The surface this nanobody comes to cover, on a flagellar protein from Planctomycetota, is a patch of β-strands and neighbouring loops that mixes charged and hydrophobic side chains. All structures and binding changes described here are computed, and none has been confirmed by measurement.

Target sequence: MIKLTRLGGEPFVLNAELIRYVEANPDTFITLTNGDRIVVQEKTDVVVDRVIEYHQRKNLLPPGFARPDTGEK

Starting nanobody: QVQLQESGGGLVQAGGSLRLSCAVSGSSVSDIYTGWYRQAPGKQREFVASIDRRGEINYRDSVKGRFTISRDNAKNTVYLQMNSLKPEDTAVYYCNAVERSSYSPYNDYRYWGQGTQVTVSS

Modelled complex:
């Protein structure tokens, strides 16, 4: 689950696995797998980062399995 | 069904002021997101200012301190007061509204007005 804010200001939590794609026009639109479209205040990059963070936390990698190099995330 | 009608655009000299109006019908301005966007020739439409349903106001950084968004619930109208105008503010200004679908609580509808031209001469 990722925390987002409707364009109208209402906070909500979205199952990140329901996201089909995310686009800007110019506001951020999230198209869900069922075809519904939600307009959010967060920028596309922020939505992508939260989805990445969700998947990392869901997988719960043991200590020492993370890559030690400092490359881009 | 939401309908939006902008007015108040025109030609103004740099440093001048204009007030844009957006008359809203089909929903109350207090129940929806409303905002101002602008599009200069050859550029993408960009956010300028907004009032969300909770009454929170946001501005594009380049207009903070110069532009003021407000609404009049009795007239069901949203305003954009533009002060200290610059040539780079020249664009067609669009009123926007976003309303949650009555058929699906997770689906949003977006509405645009026809736009009003703002031209700022140097």
């Amino acid at each position: 689950m990722i925390k987002l804010t409707r364009l109208g200001g209402e906070p909500f939590v979205l199952n990140a696995e329901l996201i089909r794609y995310v686009e800007a026009n110019p506001d951020t639109f999230i198209t869900l797998t069922n075809g519904d479209r939600i307009v959010v205040q967060e920028k596309t990059d922020v939505v992508v980062d939260r989805v990445i963070e969700y998947h990392q936390r869901k997988n719960l990698l043991p200590p020492g399995f993370a890559r030690p190099d400092t490359g881009e995330k | 069904q939401v309908q939006l009608q902008e007015s108040g655009g025109g030609l103004v000299q740099a440093g001048g002021s204009l007030r844009l109006s957006c008359a809203v019908s089909g929903s109350s301005v207090s129940d929806i997101y409303t905002g101002w966007y602008r599009q200069a020739p050859g550029k993408q439409r960009e956010f300028v200012a907004s009032i969300d349903r909770r009454g929170e106001i946001n501005y594009r950084d380049s207009v903070k301190g110069r532009f003021t968004i407000s609404r009049d619930n009795a007239k069901n109208t949203v305003y954009l007061q533009m002060n200290s105008l610059k040539p780079e503010d020249t664009a067609v200004y669009y009123c926007n509204a976003v309303e949650r679908s009555s058929y699906s609580p997770y689906n949003d509808y977006r509405y645009w007005g026809q736009g009003t031209q703002v031209t700022v001469s140097s």

Residues are numbered sequentially along each chain, without an antibody numbering scheme. Each round makes its swaps in the incumbent, the best design so far.

## Round 1: Tyr33 to Trp

The binder's Tyr33, in CDR1, becomes the larger Trp. The starting design has no reliable placement on the target, so its contacts are unknown. The predicted outcome is a loss of binding. The variant cannot be placed reliably either, which leaves the loss unexplained.

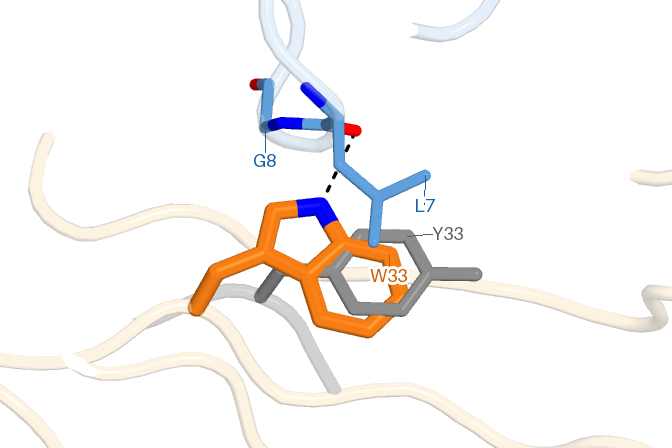
Tyr33 to Trp beside target Leu7 and Gly8, with the old side chain gray, the new one orange and target residues blue. Each close-up shows one of several predicted models, with close polar atoms joined by dashes; the text follows the consensus of the predictions, so the two can differ.

## Round 2: Tyr33 to Ser, Arg53 to Lys

Tyr33 shrinks to Ser while Arg53, in CDR2, becomes Lys. The modelled interface is plausibly less stable. The placement remains uncertain, and neither swap can be singled out.

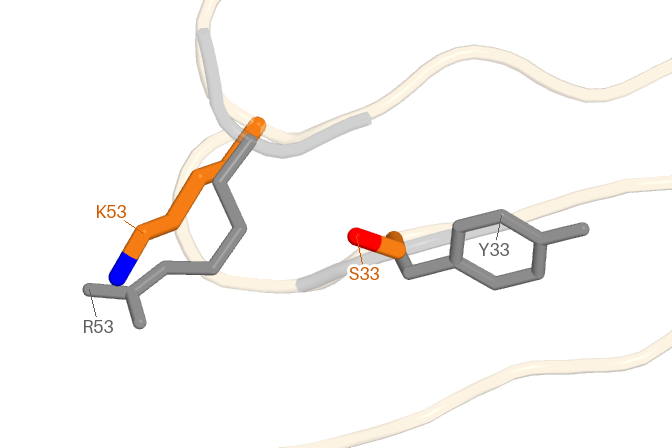
Tyr33 to Ser and Arg53 to Lys, with the old binder laid onto the new pose and no target residue near enough to draw.

## Round 3: Asn107 to Phe, Arg110 to Lys

In CDR3, polar Asn107 becomes aromatic Phe, and Arg110 becomes Lys, keeping its charge. The pair is predicted to render the binder less potent at binding. Again there is no dependable complex from which to read a cause.

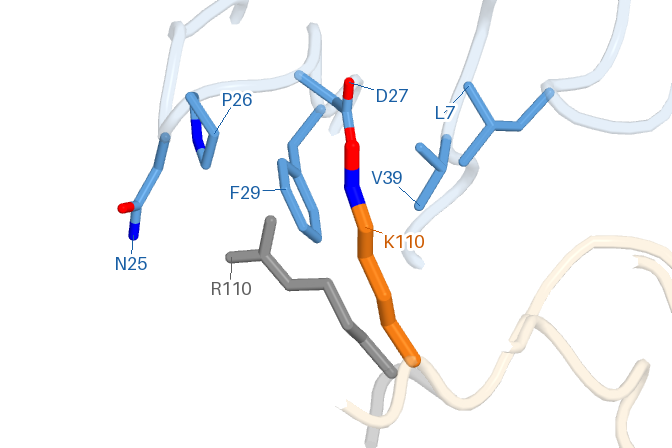
Arg110 to Lys, with target Leu7, Asn25, Pro26, Asp27, Phe29 and Val39.

## Round 4: Asp108 to His

Asp108, in CDR3, trades its carboxylate for an imidazole ring. By prediction, this likely disfavors complex formation. No trustworthy contacts are available to explain it, and the starting design remains the incumbent.

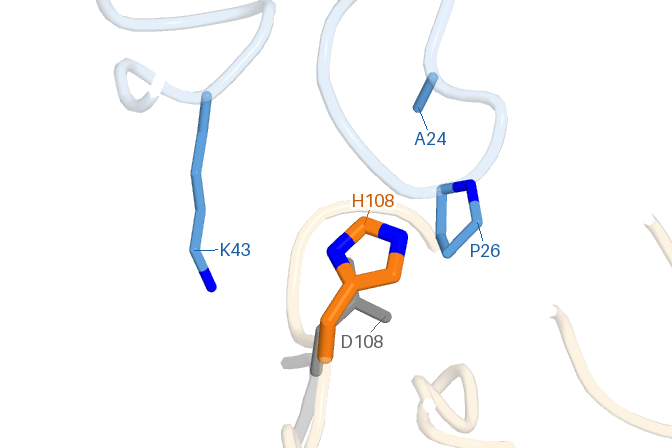
Asp108 to His near target Ala24, Pro26 and Lys43, with the old binder laid onto the new pose.

## Round 5: Tyr106 to Trp, Arg110 to Tyr

Two CDR3 residues with no established contacts change together, Tyr106 to Trp and Arg110 to Tyr. Predicted binding improves, and the variant becomes the incumbent.

A credible complex now emerges. Trp106 lies against the target's Arg6, Phe12 and Ile38. Tyr110 rests on the target's Pro26, Asp27, Phe29 and Val39 and hydrogen-bonds to Asp27. The rings plausibly anchor the loop on separate, largely hydrophobic patches, though this round cannot divide the credit.

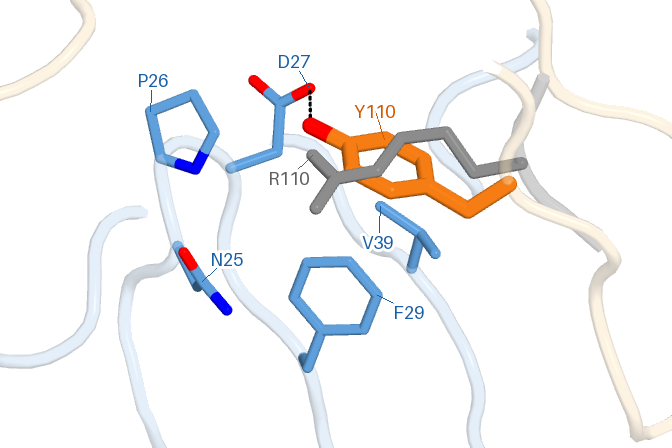
Arg110 to Tyr, with target Asn25, Pro26, Asp27, Phe29 and Val39.

## Round 6: Arg100 to Leu

Arg100, in CDR3, becomes Leu. The arginine forms a salt bridge with the target's Glu10 and lies against the target's Arg6 despite their like charges. One would expect from the calculation that this variant binds far more weakly. It no longer settles into a reliable position, suggesting that the salt bridge is worth more than the repulsion costs.

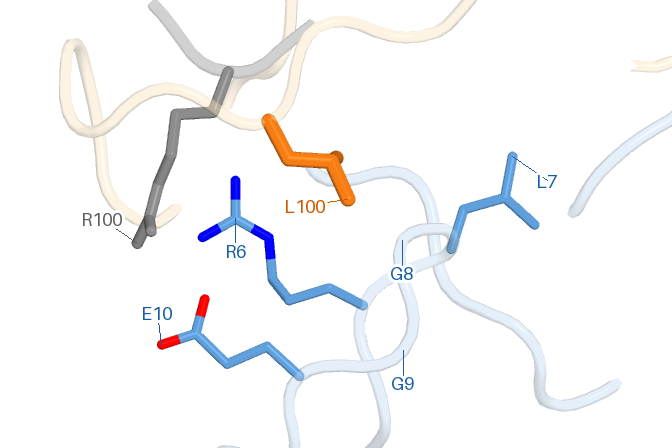
Arg100 to Leu, laid onto the earlier design's pose, with target Arg6 through Glu10.

## Round 7: Trp106 to Tyr

Trp106, which touches the target's Arg6, Phe12 and Ile38, reverts to Tyr. The computed outcome is a loss of binding. Tyr106 reaches only Ile38, so the broader indole probably covers this patch better. The variant differs from the start only by Tyr110 and still docks, indicating that both swaps of round 5 contribute.

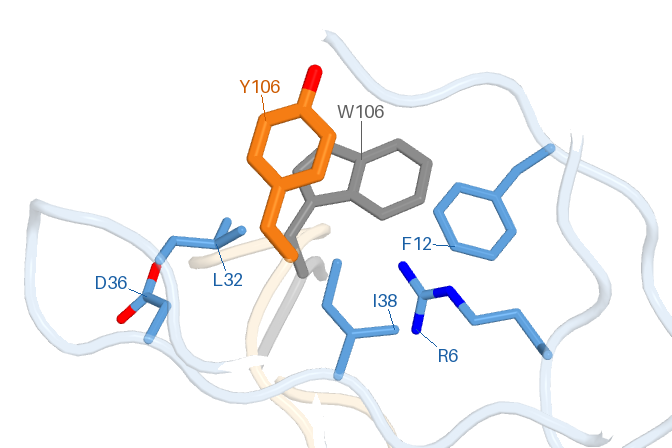
Trp106 to Tyr, with target Arg6, Phe12, Leu32, Asp36 and Ile38.

## Round 8: Arg100 to Ser, Asp108 to Thr

Arg100, the partner of the target's Glu10, becomes Ser, and Asp108 becomes Thr. Asp108 forms a salt bridge with the target's Arg6, pairs backbone to backbone with Arg37, and both touches Val39 and hydrogen-bonds to its backbone.

The predicted interface is much less stable, and no convincing placement survives. Neither new residue can form a salt bridge. Since replacing Arg100 alone is already very costly, the share due to Thr108 is unknown.

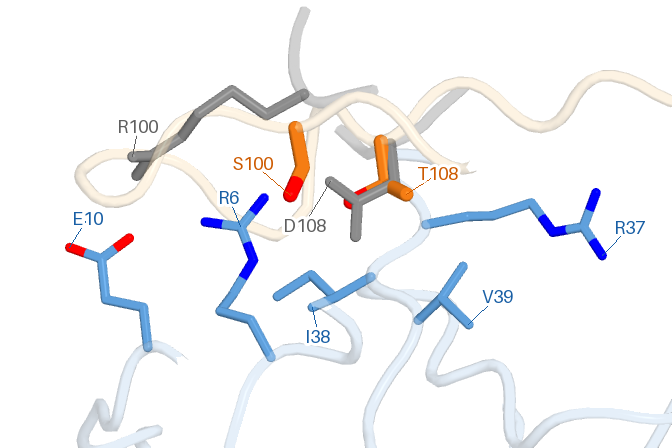
Asp108 to Thr and Arg100 to Ser, laid onto the earlier design's pose, with target Arg6, Glu10, Arg37, Ile38 and Val39.

## Round 9: Tyr110 to Asp

Tyr110 becomes Asp, giving up the ring that meets the target's Pro26, Asp27, Phe29 and Val39. The model suggests a far less potent binder, whose position can no longer be trusted. A short carboxylate would cover little of the hydrophobic surface and probably repel Asp27.

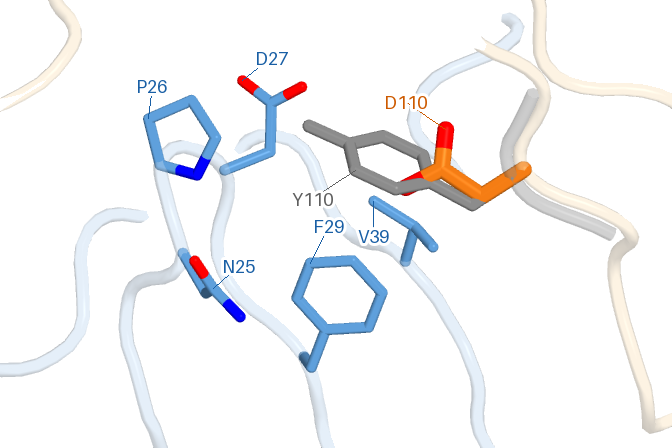
Tyr110 to Asp, laid onto the earlier design's pose, with target Asn25, Pro26, Asp27, Phe29 and Val39.

## Round 10: Asn107 to His

Asn107, which touches the target's Asp36 and hydrogen-bonds to the backbone of Arg37, becomes His. In the model this likely favors complex formation, and His107 joins the incumbent. It makes the same contacts as Asn, so they do not explain the gain. The imidazole may simply fit better beside Asp36 while preserving the hydrogen bond.

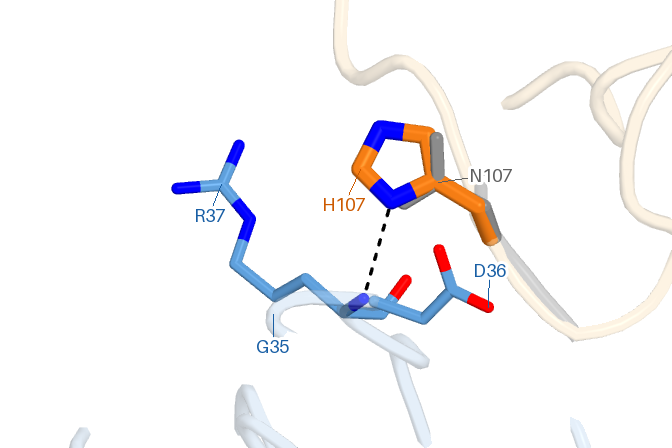
Asn107 to His, with target Gly35, Asp36 and Arg37.

## Round 11: Arg53 to Gln

Arg53, which forms its own salt bridge from CDR2 to the target's Glu10, becomes neutral Gln. Computed binding holds about steady, and the incumbent keeps Arg53. Gln53 loses the bridge and only grazes the target's Gly8. This ion pair seems dispensable, perhaps because Arg100 already engages Glu10.

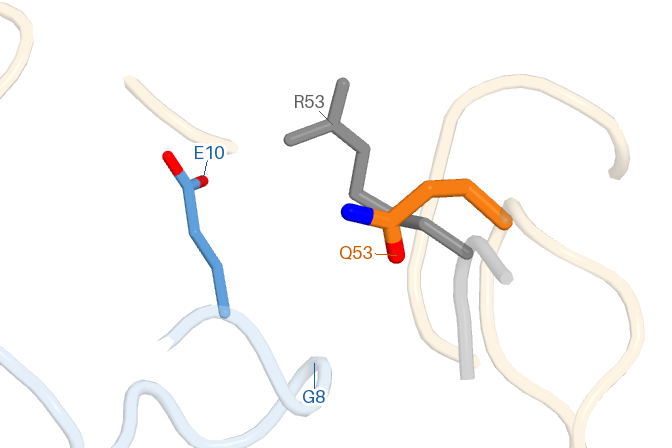
Arg53 to Gln, with target Gly8 and Glu10.

## Round 12: Pro105 to Tyr, Trp106 to Tyr

Pro105 and Trp106, neighbours in CDR3, both become Tyr. The proline's backbone hydrogen-bonds to the target's Arg6, and the tryptophan spans Arg6, Phe12 and Ile38. The variant is expected to bind more weakly.

Tyr105 keeps the backbone bond and adds contact with Phe12. Tyr106 meets the target's Phe12, Leu32 and Ile38 but, as in round 7, misses Arg6. The binder's Asp108 also stops resting against Val39. The added contacts apparently fail to make up for the indole, and removing proline may loosen the loop.

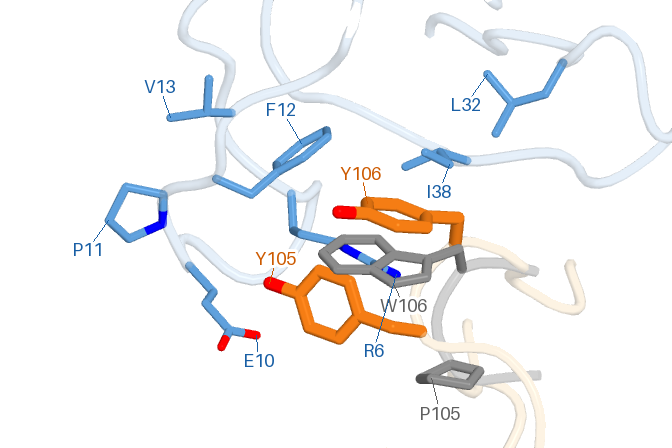
Trp106 to Tyr and Pro105 to Tyr, with target Arg6, Glu10, Pro11, Phe12, Val13, Leu32 and Ile38.

## Round 13: His107 to Met, Tyr110 to Arg

His107, bonded to the backbone of the target's Arg37, becomes Met, while Tyr110, seated on Pro26, Asp27, Phe29 and Val39, reverts to Arg. The predicted result is a loss of binding.

Met107 touches the target's Asp36 and Arg37 but forms no hydrogen bond. Arg110 touches the target's Asn25 and Phe29 and bonds to the Asn25 backbone, without pairing with Asp27. Either swap could account for the decline.

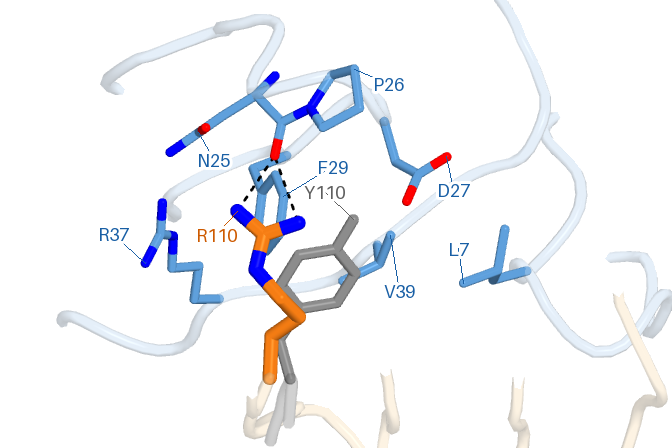
Tyr110 to Arg, with target Leu7, Asn25, Pro26, Asp27, Phe29, Arg37 and Val39.

## Round 14: Asp52 to Asn

Asp52, in CDR2, lies against the target's Gly8 and becomes Asn. The modelled interface is plausibly more stable, and the swap is carried forward. Asn52 keeps the contact and adds a hydrogen bond to the Gly8 backbone. Its amide can donate to a backbone carbonyl, which a carboxylate cannot, and this probably explains the gain.

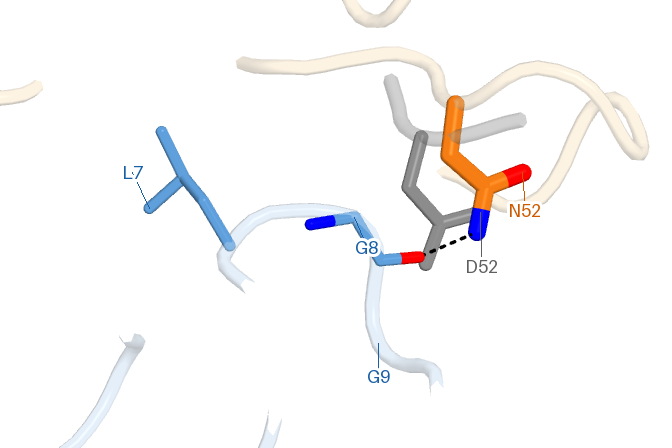
Asp52 to Asn, with target Leu7, Gly8 and Gly9.

## Round 15: Ile57 to Leu, Ser102 to Arg

Ile57 in CDR2 becomes Leu, and Ser102 in CDR3 becomes Arg. Neither original residue touches the target consistently. The swaps are predicted to leave the binder about equally potent and are not kept. The replacements make no lasting contact either, which fits the lack of effect.

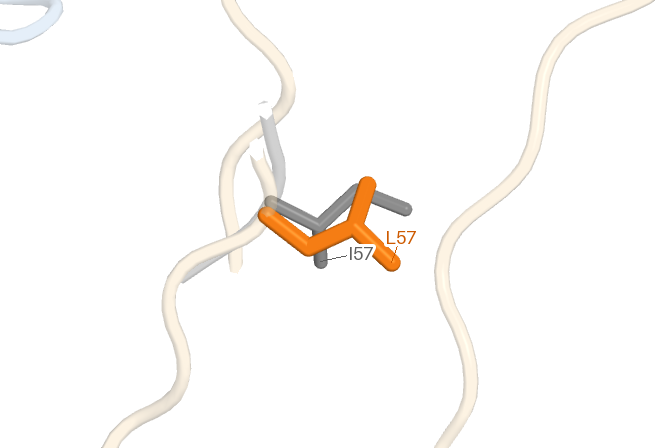
Ile57 to Leu, with no target residue near enough to draw.

## Round 16: Tyr110 to Met

Tyr110, with its ring on the target and its hydrogen bond to Asp27, becomes Met. The calculation indicates that this likely disfavors complex formation. Met110 retains the target's Phe29 and Val39 but loses Pro26 and Asp27, while the binder's His107 gains contact with Arg37. Hydrophobicity alone seems to serve only part of this site.

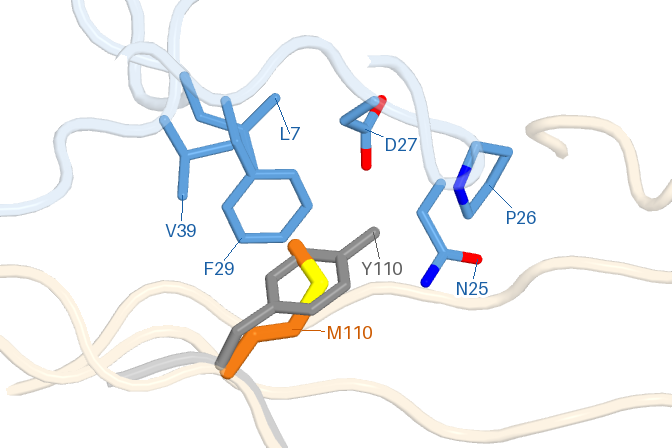
Tyr110 to Met, with target Leu7, Asn25, Pro26, Asp27, Phe29 and Val39.

## Round 17: Ser30 to Ile, Ile57 to Leu

Ser30 in CDR1 becomes Ile, and Ile57 again becomes Leu; neither has a persistent partner on the target. Predicted binding stays about level, and the incumbent stands. Both new side chains also stay clear of the target, presumably leaving the interface undisturbed.

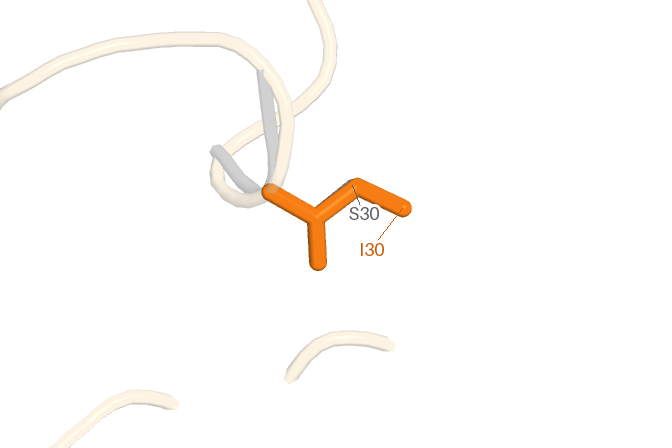
Ser30 to Ile, with no target residue near enough to draw.

## The final design

The best design is that of round 14, carrying Asn52, Trp106, His107 and Tyr110. It is predicted to bind far better than the start, with moderate confidence in the modelled interface.

Final sequence: QVQLQESGGGLVQAGGSLRLSCAVSGSSVSDIYTGWYRQAPGKQREFVASINRRGEINYRDSVKGRFTISRDNAKNTVYLQMNSLKPEDTAVYYCNAVERSSYSPWHDYYYWGQGTQVTVSS

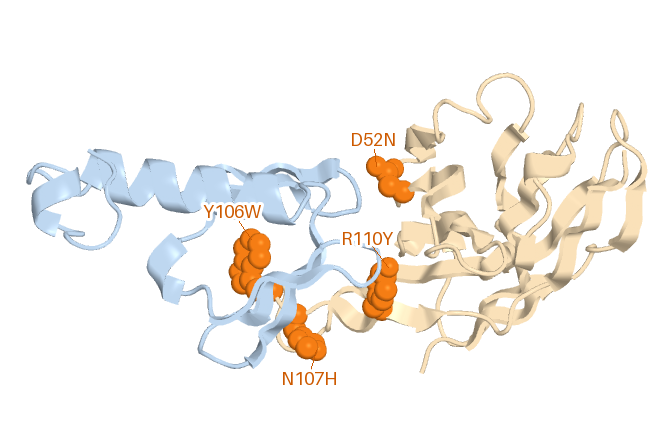
The whole final complex, with the target pale blue, the binder pale orange and side chains that differ from the start as orange spheres.

Among the binder's unchanged residues, Tyr33 rests on the target's Leu7 and Gly8, and Ser104 hydrogen-bonds to Asp36. From the framework, Tyr37 and Trp112 touch the target's Pro26, and Tyr37 also bonds to Asp27.

The predictions favor an interface carried mainly by CDR3, with two aromatic anchors: a broad Trp at 106 over the target's Arg6, Phe12 and Ile38, and Tyr at 110, which combines hydrophobic contact with a hydrogen bond to Asp27. They favor Arg at 100 opposite the target's Glu10, and hydrogen-bonding side chains facing the target backbone, His at 107 and Asn at 52. Asp108 suits the target's Arg6, although its role is never tested alone in a well-placed complex.

The predictions argue most strongly against removing the charge at 100 or placing an acid at 110, and also against a smaller ring at 106 or Met at 110. The salt bridge from position 53 appears optional, and the swaps tried at 30, 57 and 102, which make no steady contact with the target, offer no predicted benefit.